Scientist: A phenylalanine on one of the target's helices sits in the middle of this site. The target is a phage-related protein from Paraburkholderia, and the binder is a 70-residue helical minibinder.

Target sequence: MYKISNVKPLAFCGSALTDLKRFPEKTRNEAGRQLRRVQHGLDPHNWKPMNPVGPGVREIRIRDEHGAFRVLYAASIRNAIHVLHCFKKKTEKTAFTDLSLARQRYRAALIQEESEL

Starting binder: NNASPAQRQAHAELALDLVRDIFRIQRLAREQGLTPDMAETLRDYGSMIRNWHRDIATDEELAAVIAEAQ

A model of the two together, with the target as the first chain:
């Protein structure tokens, strides 16, 4: 049976789009390629589960000459890829607050989904 | 520090989930052996808890989170 594949739209939470645009150009282009894979139902090339942010949340991991970058997303909220937070990994301090921000945005996206159904 | 009461509670809830995951992974490692992925996760989550404690949480908040996670 032929399965019709739907390309899921991206929904950028809070300042996530602005933060992604501030990545160095090559890094931003790579993040875009990985998000495009996710939109087509594929896994990113390099990712880890990030369940403390929310069930099914993943981090796309990008390393290049500019450093280590992360894109946190959820594919399970409504029929969209919610890009929760995009950041450069700097110190352990920013890593905790980055996860806290992503979790806040995940929960906001869930509440919005419930109110629209 | 400067976090609102609601923001402090949200941080404590995330910290609790991280500590619970640390304990779960440690138990799994004792039963099945430590994998590279487990070790990386333990280092990452441990670093996040240390940073939360250093920059946001009181000693009492950390102790409460650890106790509740057990």
């Amino acid at each position: 049976m032929y399965k019709i594949s739907n390309v899921k739209p991206l929904a950028f939470c809070g300042s996530a789009l602005t933060d992604l645009k501030r990545f160095p150009e090559k890094t931003r282009n790579e993040a875009g390629r990985q998000l495009r894979r996710v939109q087509h139902g594929l896994d990113p090339h390099n990712w880890k589960p990030m369940n403390p942010v929310g069930p099914g949340v993943r981090e796309i991991r990008i390393r290049d000459e500019h450093g280590a970058f992360r894109v946190l997303y959820a594919a399970s909220i409504r029929n969209a890829i919610h890009v929760l937070h995009c950041f450069k990994k700097k110190t352990e301090k920013t890593a905790f607050t980055d996860l806290s921000l992503a979790r806040q945005r995940y929960r906001a996206a869930l509440i919005q989904e419930e109110s629209e159904l | 520090n400067n976090a609102s009461p609601a923001q402090r509670q949200a941080h404590a809830e995330l910290a609790l989930d991280l500590v619970r995951d640390i304990f779960r992974i440690q138990r799994l490692a004792r039963e099945q052996g430590l994998t590279p992925d487990m070790a990386e996760t333990l280092r990452d989550y441990g670093s996040m808890i240390r940073n939360w404690h250093r920059d946001i949480a009181t000693d009492e908040e950390l102790a409460a989170v650890i106790a509740e996670a057990q």

Colleague: That residue is the target's Phe96, and the binder's first and second helices both lie against it. Every structure and outcome here is computed from predictions of the interface, not measured.

Scientist: Call the best design so far the reference, beginning with this one. What do D44K, S47K and W52I do in the second helix?

Colleague: Together they give a large predicted loss. In the reference, binder Asp44 grazes target Lys89, Ser47 rests on target Glu92, and Trp52 lies against target Phe96. The variant cannot be placed reliably, so the added positive charge and the missing aromatic ring are only suspects.

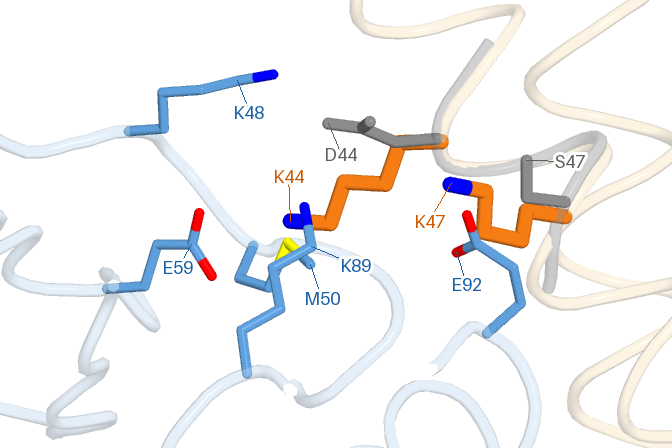
D44K and S47K overlaid on the reference pose, with old side chains gray, new ones orange, and target residues including Lys89 and Glu92 blue. Dashes in these pictures mark polar contacts in a single prediction; only those that persist from model to model count as bonds in the text.

Scientist: And L14Q, in the first helix?

Colleague: It is predicted to weaken binding. Binder Leu14 nestles among the target's Pro52, Phe96, Leu99, Ser100 and Arg103. Glutamine hydrogen-bonds to Ser100 and the Phe96 backbone but loses Pro52. Those bonds probably fail to repay the cost of burying an amide in a largely nonpolar hollow.

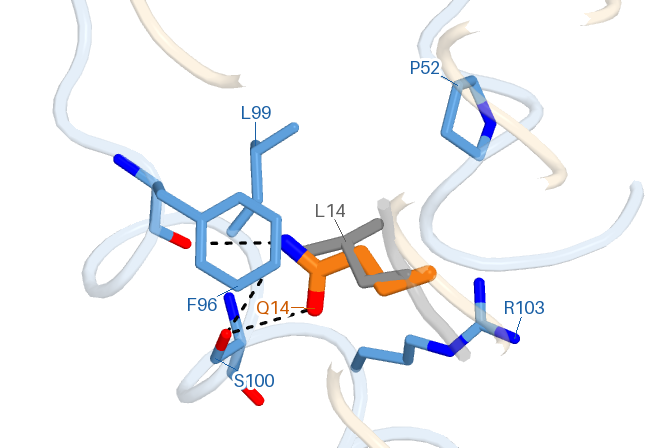
L14Q among target Pro52, Phe96, Leu99, Ser100 and Arg103.

Scientist: What about L14H?

Colleague: That variant is predicted to bind far more weakly. Leucine's packing gives way to no dependable bound arrangement. A flat, polar ring may fit this hollow even less well than flexible glutamine, and the binder keeps Leu14.

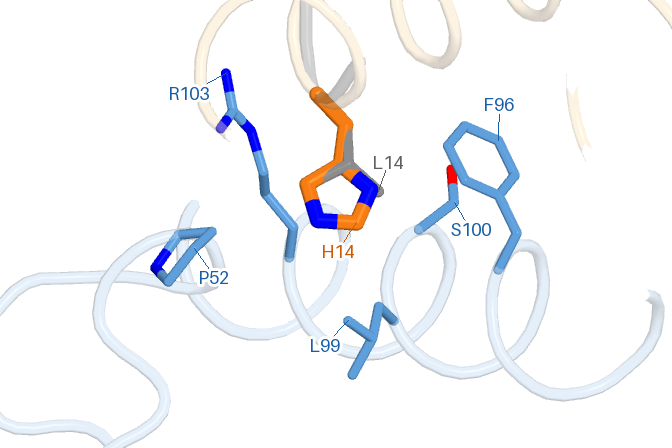
L14H overlaid on the reference pose, near target Pro52, Phe96 and Leu99.

Scientist: How does D21E fare, further along that helix?

Colleague: It is a predicted gain and becomes the reference. Binder Asp21 only brushes target Pro52, and the longer glutamate has no consistent partner in this model, so the contacts do not explain the improvement.

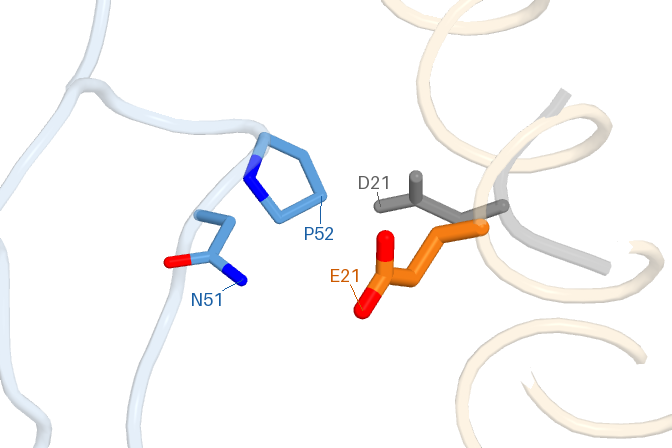
D21E beside target Asn51 and Pro52.

Scientist: What happens with L18W and D55E?

Colleague: They are predicted to weaken binding greatly. Binder Leu18, in the first helix, fits against target Pro52 and Phe96, while Asp55, in the second, has no lasting contact in this reference. The variant finds no convincing placement. Tryptophan may be too bulky, though the pairing leaves that unproven.

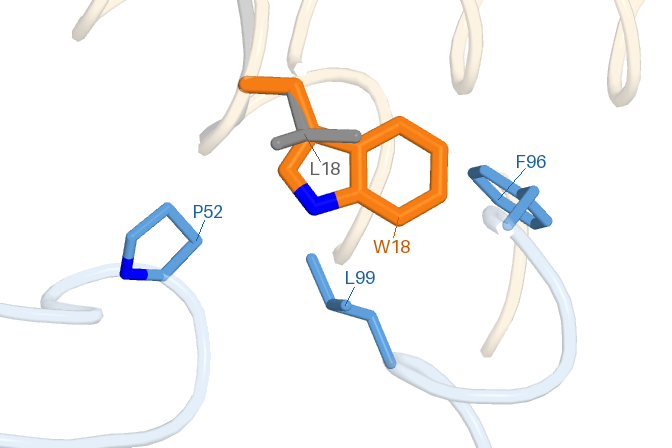
L18W overlaid on the reference pose, near target Pro52, Phe96 and Leu99.

Scientist: And L18S alone?

Colleague: The predicted loss is large. Serine hardly reaches target Pro52 and leaves Phe96 altogether, as does binder Ala15. A new hydrogen bond from binder Glu21 to target Asn51 apparently cannot replace leucine's nonpolar surface.

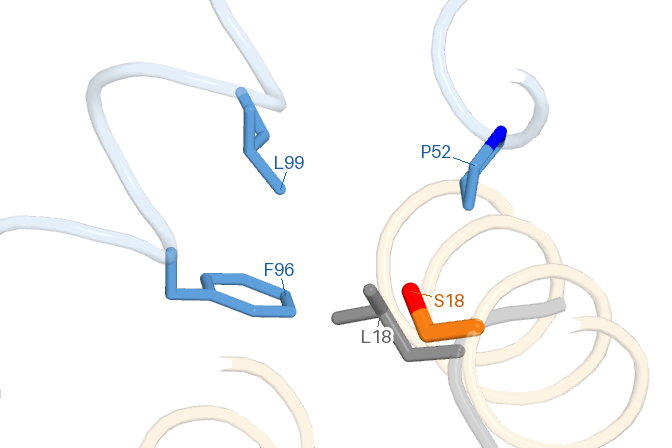
L18S facing target Pro52, Phe96 and Leu99.

Scientist: What does E13D do in the first helix?

Colleague: Predicted binding is about unchanged, so the reference stays. Binder Glu13 forms a salt bridge with target Arg107, whereas the shorter aspartate merely skims target Arg103. Binder Arg43 also comes near the like-charged target Lys93. The bridge seems to contribute little, as is common for charge pairs exposed to water.

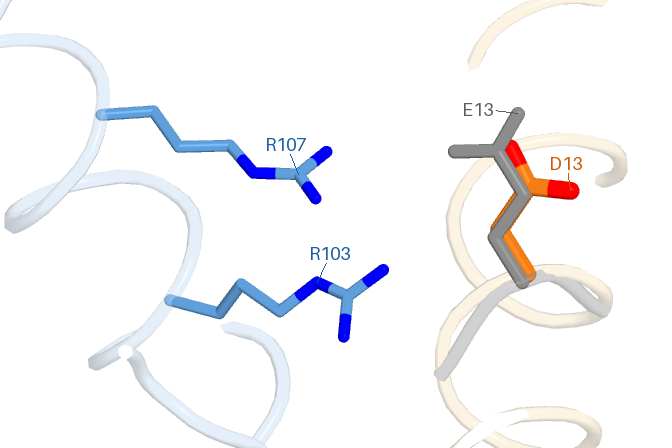
E13D near target Arg103 and Arg107.

Scientist: How about A15F with S47K, one on each interface helix?

Colleague: The pair is predicted to bind more weakly. Binder Phe15 touches target Phe96 as alanine did, and Lys47 hydrogen-bonds to the target's Thr91 backbone, where serine had no stable partner in this reference. However, the binder's Leu14, Leu18 and Tyr45 lose target Pro52, Phe96 and Met50, respectively. The larger ring may wedge the surfaces apart, but neither edit is isolated.

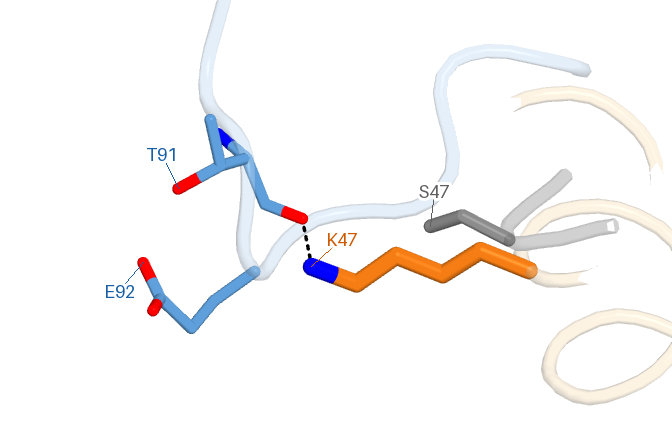
S47K beside target Thr91 and Glu92.

Scientist: What comes of L18Y?

Colleague: A large predicted loss. Tyrosine keeps target Pro52 but trades Phe96 for Leu99, and salt bridges to target Arg107 and Arg61 disappear. Taken with serine and tryptophan, this suggests the position suits a medium-sized nonpolar side chain that fills the space without shifting the helix.

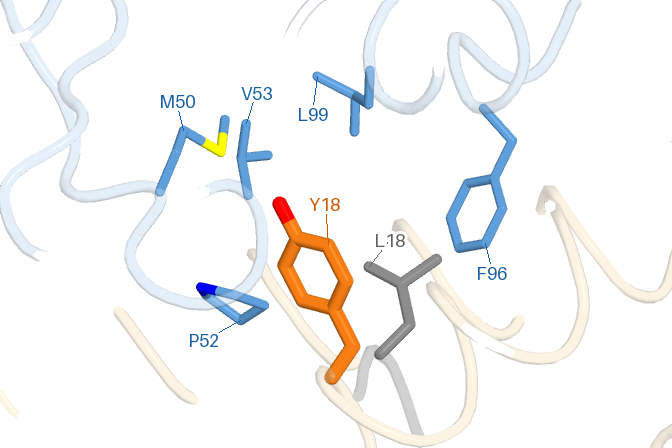
L18Y among target Met50, Pro52, Val53, Phe96 and Leu99.

Scientist: And E40Y with Y45A, in the second helix?

Colleague: Binding is predicted to be far weaker. Binder Glu40 pairs with target Lys48 and Arg61, and Tyr45 covers target Met50 and Pro52. The edits remove both that charge and that cover, and with no trustworthy model of the complex, their shares of the loss are unknown.

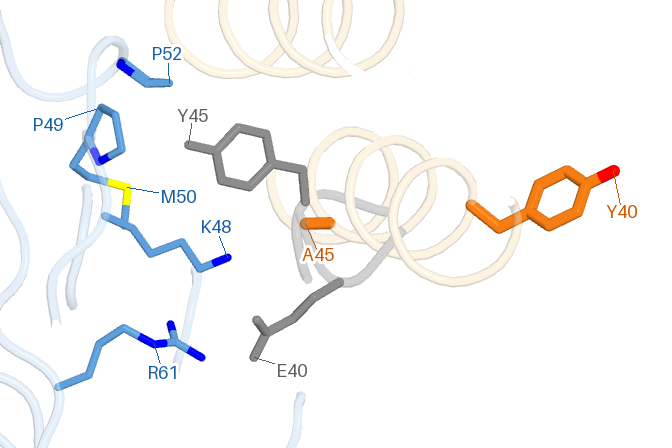
E40Y and Y45A overlaid on the reference pose, near target Lys48, Met50, Pro52 and Arg61.

Scientist: What about H11F, Y45M and W52M together?

Colleague: They are predicted to weaken binding sharply. Binder positions 11 and 52 still touch target Phe96, but Met45 keeps only target Pro52, losing Met50, and binder Met48 slips off Phe96. Flexible methionines may be poor substitutes for broad aromatic faces, although no single edit can be blamed.

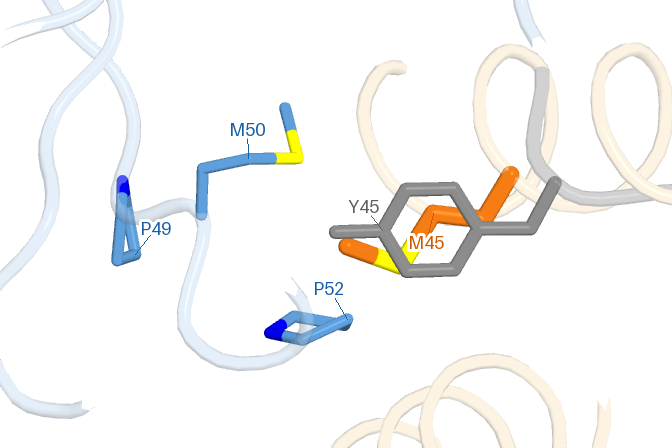
Y45M beside target Pro49, Met50 and Pro52.

Scientist: How do L18I and I56F fare?

Colleague: This variant is predicted to bind more tightly, and both edits enter the reference. Binder Ile18 preserves leucine's contacts with target Pro52 and Phe96. Late in the second helix, Phe56 keeps isoleucine's contact with target Phe96 and extends to Thr97. Binder Asp17 also reaches target Pro52 and Glu21 bonds to target Asn51, while Ala15 leaves Phe96. Broader packing may explain the gain, but the credit belongs to the pair.

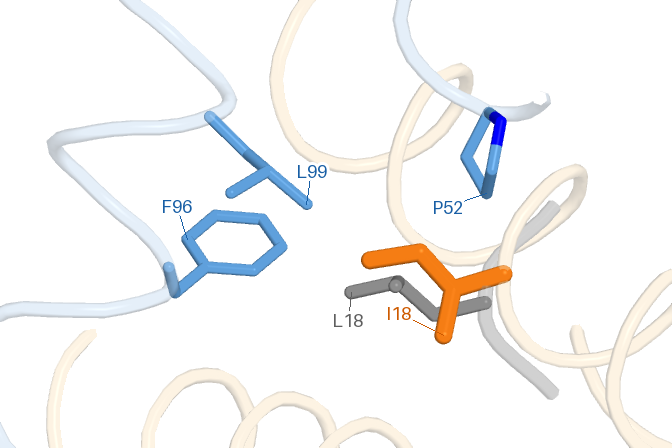
L18I facing target Pro52, Phe96 and Leu99.

Scientist: And M48F, in the middle of the second helix?

Colleague: It brings a predicted loss. Binder Met48 lies against target Ala95, Phe96 and Leu99, whereas phenylalanine retains Ala95 and Leu99 without Phe96. The bond from binder Glu21 to target Asn51 goes too. A rigid ring probably adapts less readily to this space.

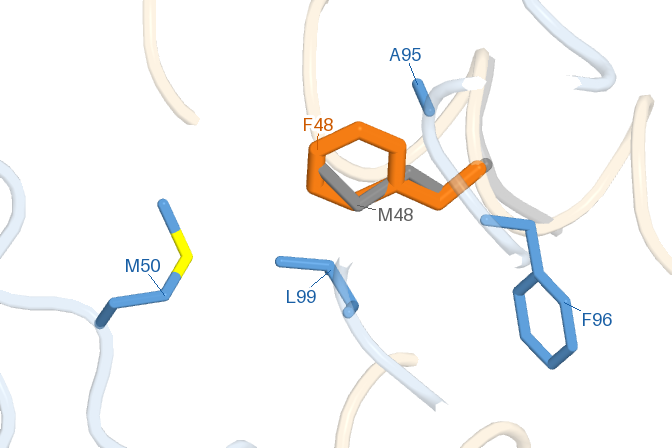
M48F among target Met50, Ala95, Phe96 and Leu99.

Scientist: What do Y45E and S47T do?

Colleague: The variant is predicted to bind much more weakly. Binder Glu45 scarcely meets target Pro52, where tyrosine covered both it and Met50. Binder Thr47 stays against target Glu92 but lacks the hydrogen bond serine makes in this reference. Putting a charge on a nonpolar patch is a plausible cause, though the edits are not separated.

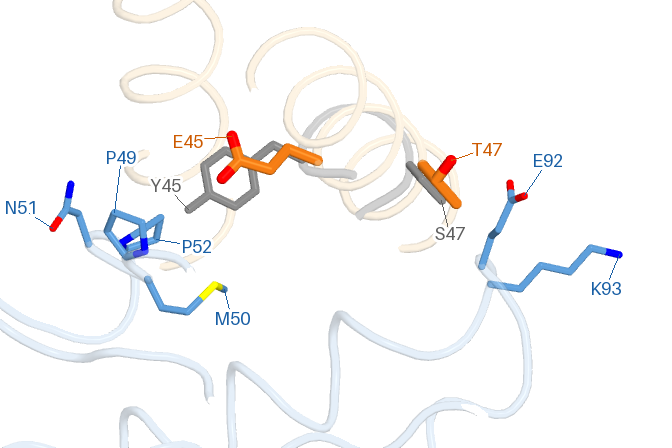
Y45E and S47T near target Met50, Pro52, Glu92 and Lys93.

Scientist: How about A3M, M48A and N51Q?

Colleague: They are predicted to strengthen binding, and all three carry forward. Binder position 3, in a loop, stays clear of steady contact. The binder's Asn51 lay against target Glu92 and Lys93, bonding to the Glu92 backbone. Gln51 instead rests on target Ala95 and Phe96 and hydrogen-bonds to the Phe96 backbone. Binder Ala48 keeps Phe96 but gives up Ala95 and Leu99.

Elsewhere, binder Asp37 switches from target Lys48 to Arg61, and Glu40 gains target Arg70. The small alanine may make room for the longer glutamine one turn away, but no variant tests either alone.

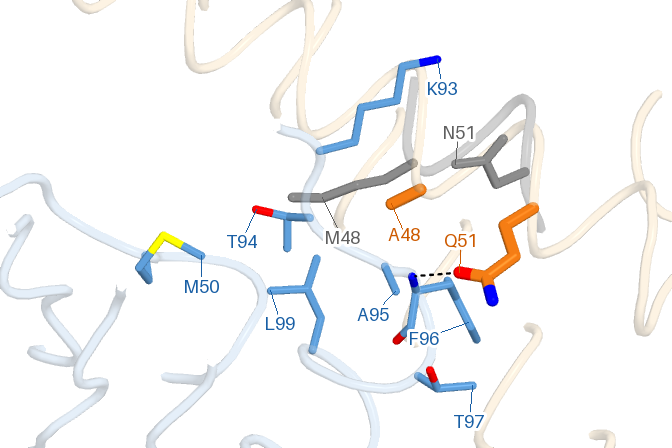
N51Q and M48A near target Lys93, Ala95, Phe96 and Leu99.

Scientist: What happens with E40Y and Q51W?

Colleague: A large predicted loss follows. In the reference, binder Glu40 forms salt bridges with target Arg61, Arg70 and Lys89, and Gln51 bonds to the target's Phe96 backbone. The variant's position is uncertain, so lost charge pairing and crowding by tryptophan remain possibilities.

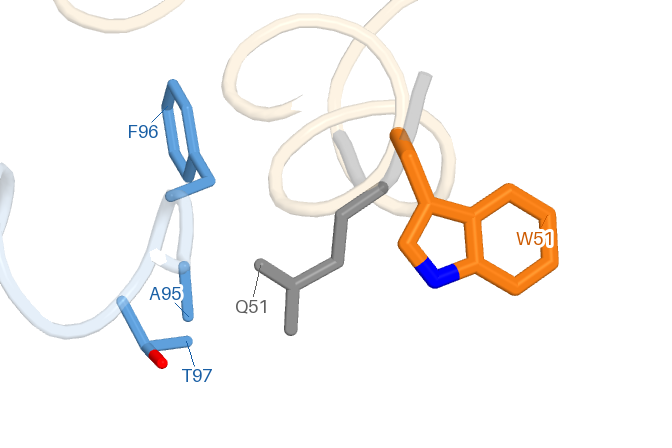
Q51W overlaid on the reference pose, near target Ala95, Phe96 and Thr97.

Scientist: And H11Y with D59E?

Colleague: Predicted binding holds about level, and neither edit is kept. Binder His11, in the first helix, touches target Phe96 and hydrogen-bonds to Ser100, while tyrosine leans on both without that bond. Binder position 59, in the third helix, has no regular target partner with either acid.

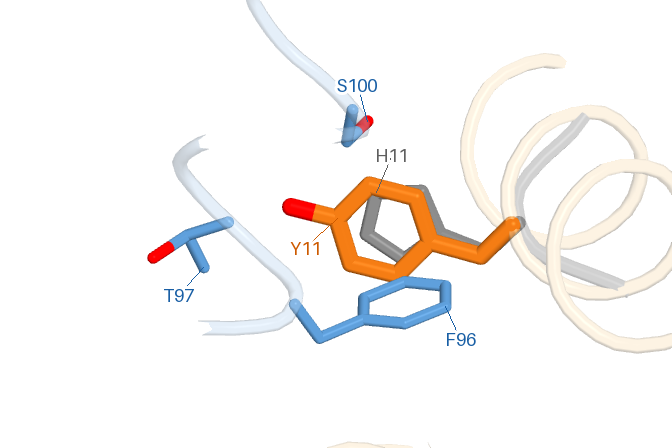
H11Y beside target Phe96, Thr97 and Ser100.

Scientist: What about H11W with T41Q?

Colleague: There is little predicted change, so the reference stands. Like histidine, binder Trp11 touches target Phe96 and bonds to Ser100. In the second helix, Gln41 rests against target Lys48 where threonine made a hydrogen bond. Binder Asp37 gains a salt bridge to Lys48, but Phe56 loses target Phe96, so the changes may offset one another.

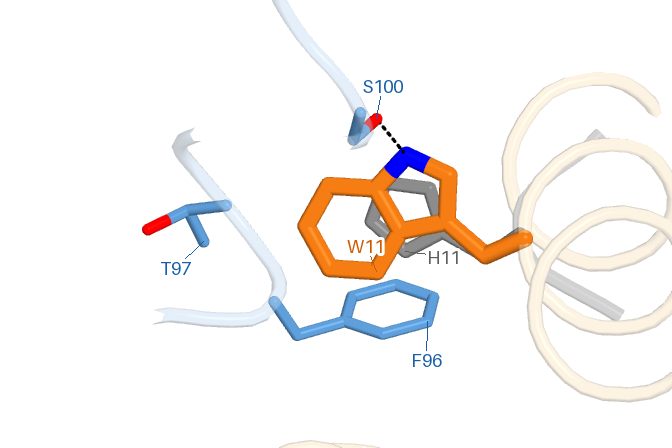
H11W beside target Phe96, Thr97 and Ser100.

Scientist: Which design ranks highest overall?

Colleague: The one carrying A3M, L18I, D21E, M48A, N51Q and I56F. It is predicted to bind far more tightly than the start, with a confidently modelled interface.

Final binder: NNMSPAQRQAHAELALDIVREIFRIQRLAREQGLTPDMAETLRDYGSAIRQWHRDFATDEELAAVIAEAQ

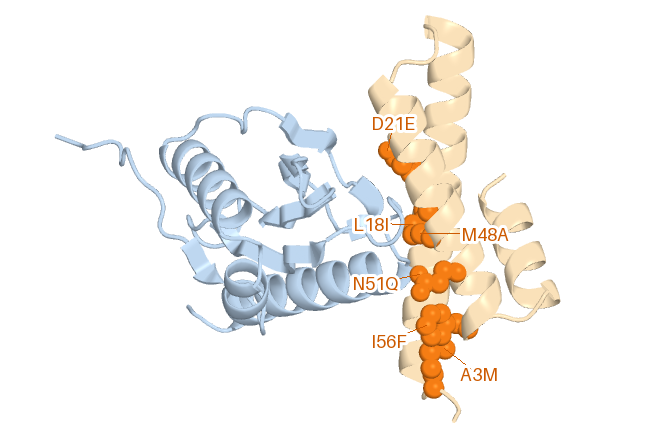
The final complex, with the target pale blue, the binder pale orange, and side chains that differ from the start as orange spheres.

Scientist: So what does this target want from a binder?

Colleague: The predictions favor close nonpolar packing over the target's Phe96, Pro52 and Leu99. On the binder, that means leucine at 14, leucine or isoleucine at 18, and Tyr45 reaching target Met50. Binder Trp52 and Phe56 lie against Phe96, and Ala48 accompanies a Gln51 that bonds to its backbone. The evidence for these second-helix choices comes from combined edits.

Around that core, the favored design sets acids against basic target residues: binder Asp17 meets Arg103, Asp37 meets Arg61, Asp44 meets Lys89, and Glu40 sits among Arg61, Arg70 and Lys89. Glutamate is preferred to aspartate at binder position 21, either acid serves at 13, and 11 appears to accept several rings.

The predictions argue against polar side chains at 14, small polar or bulky aromatic ones at 18, and phenylalanine at 48. They also disfavor the combinations that remove the binder's Glu40, Tyr45 or Trp52, or put lysine at 47. A new hydrogen bond is not expected to make up for lost packing in the core.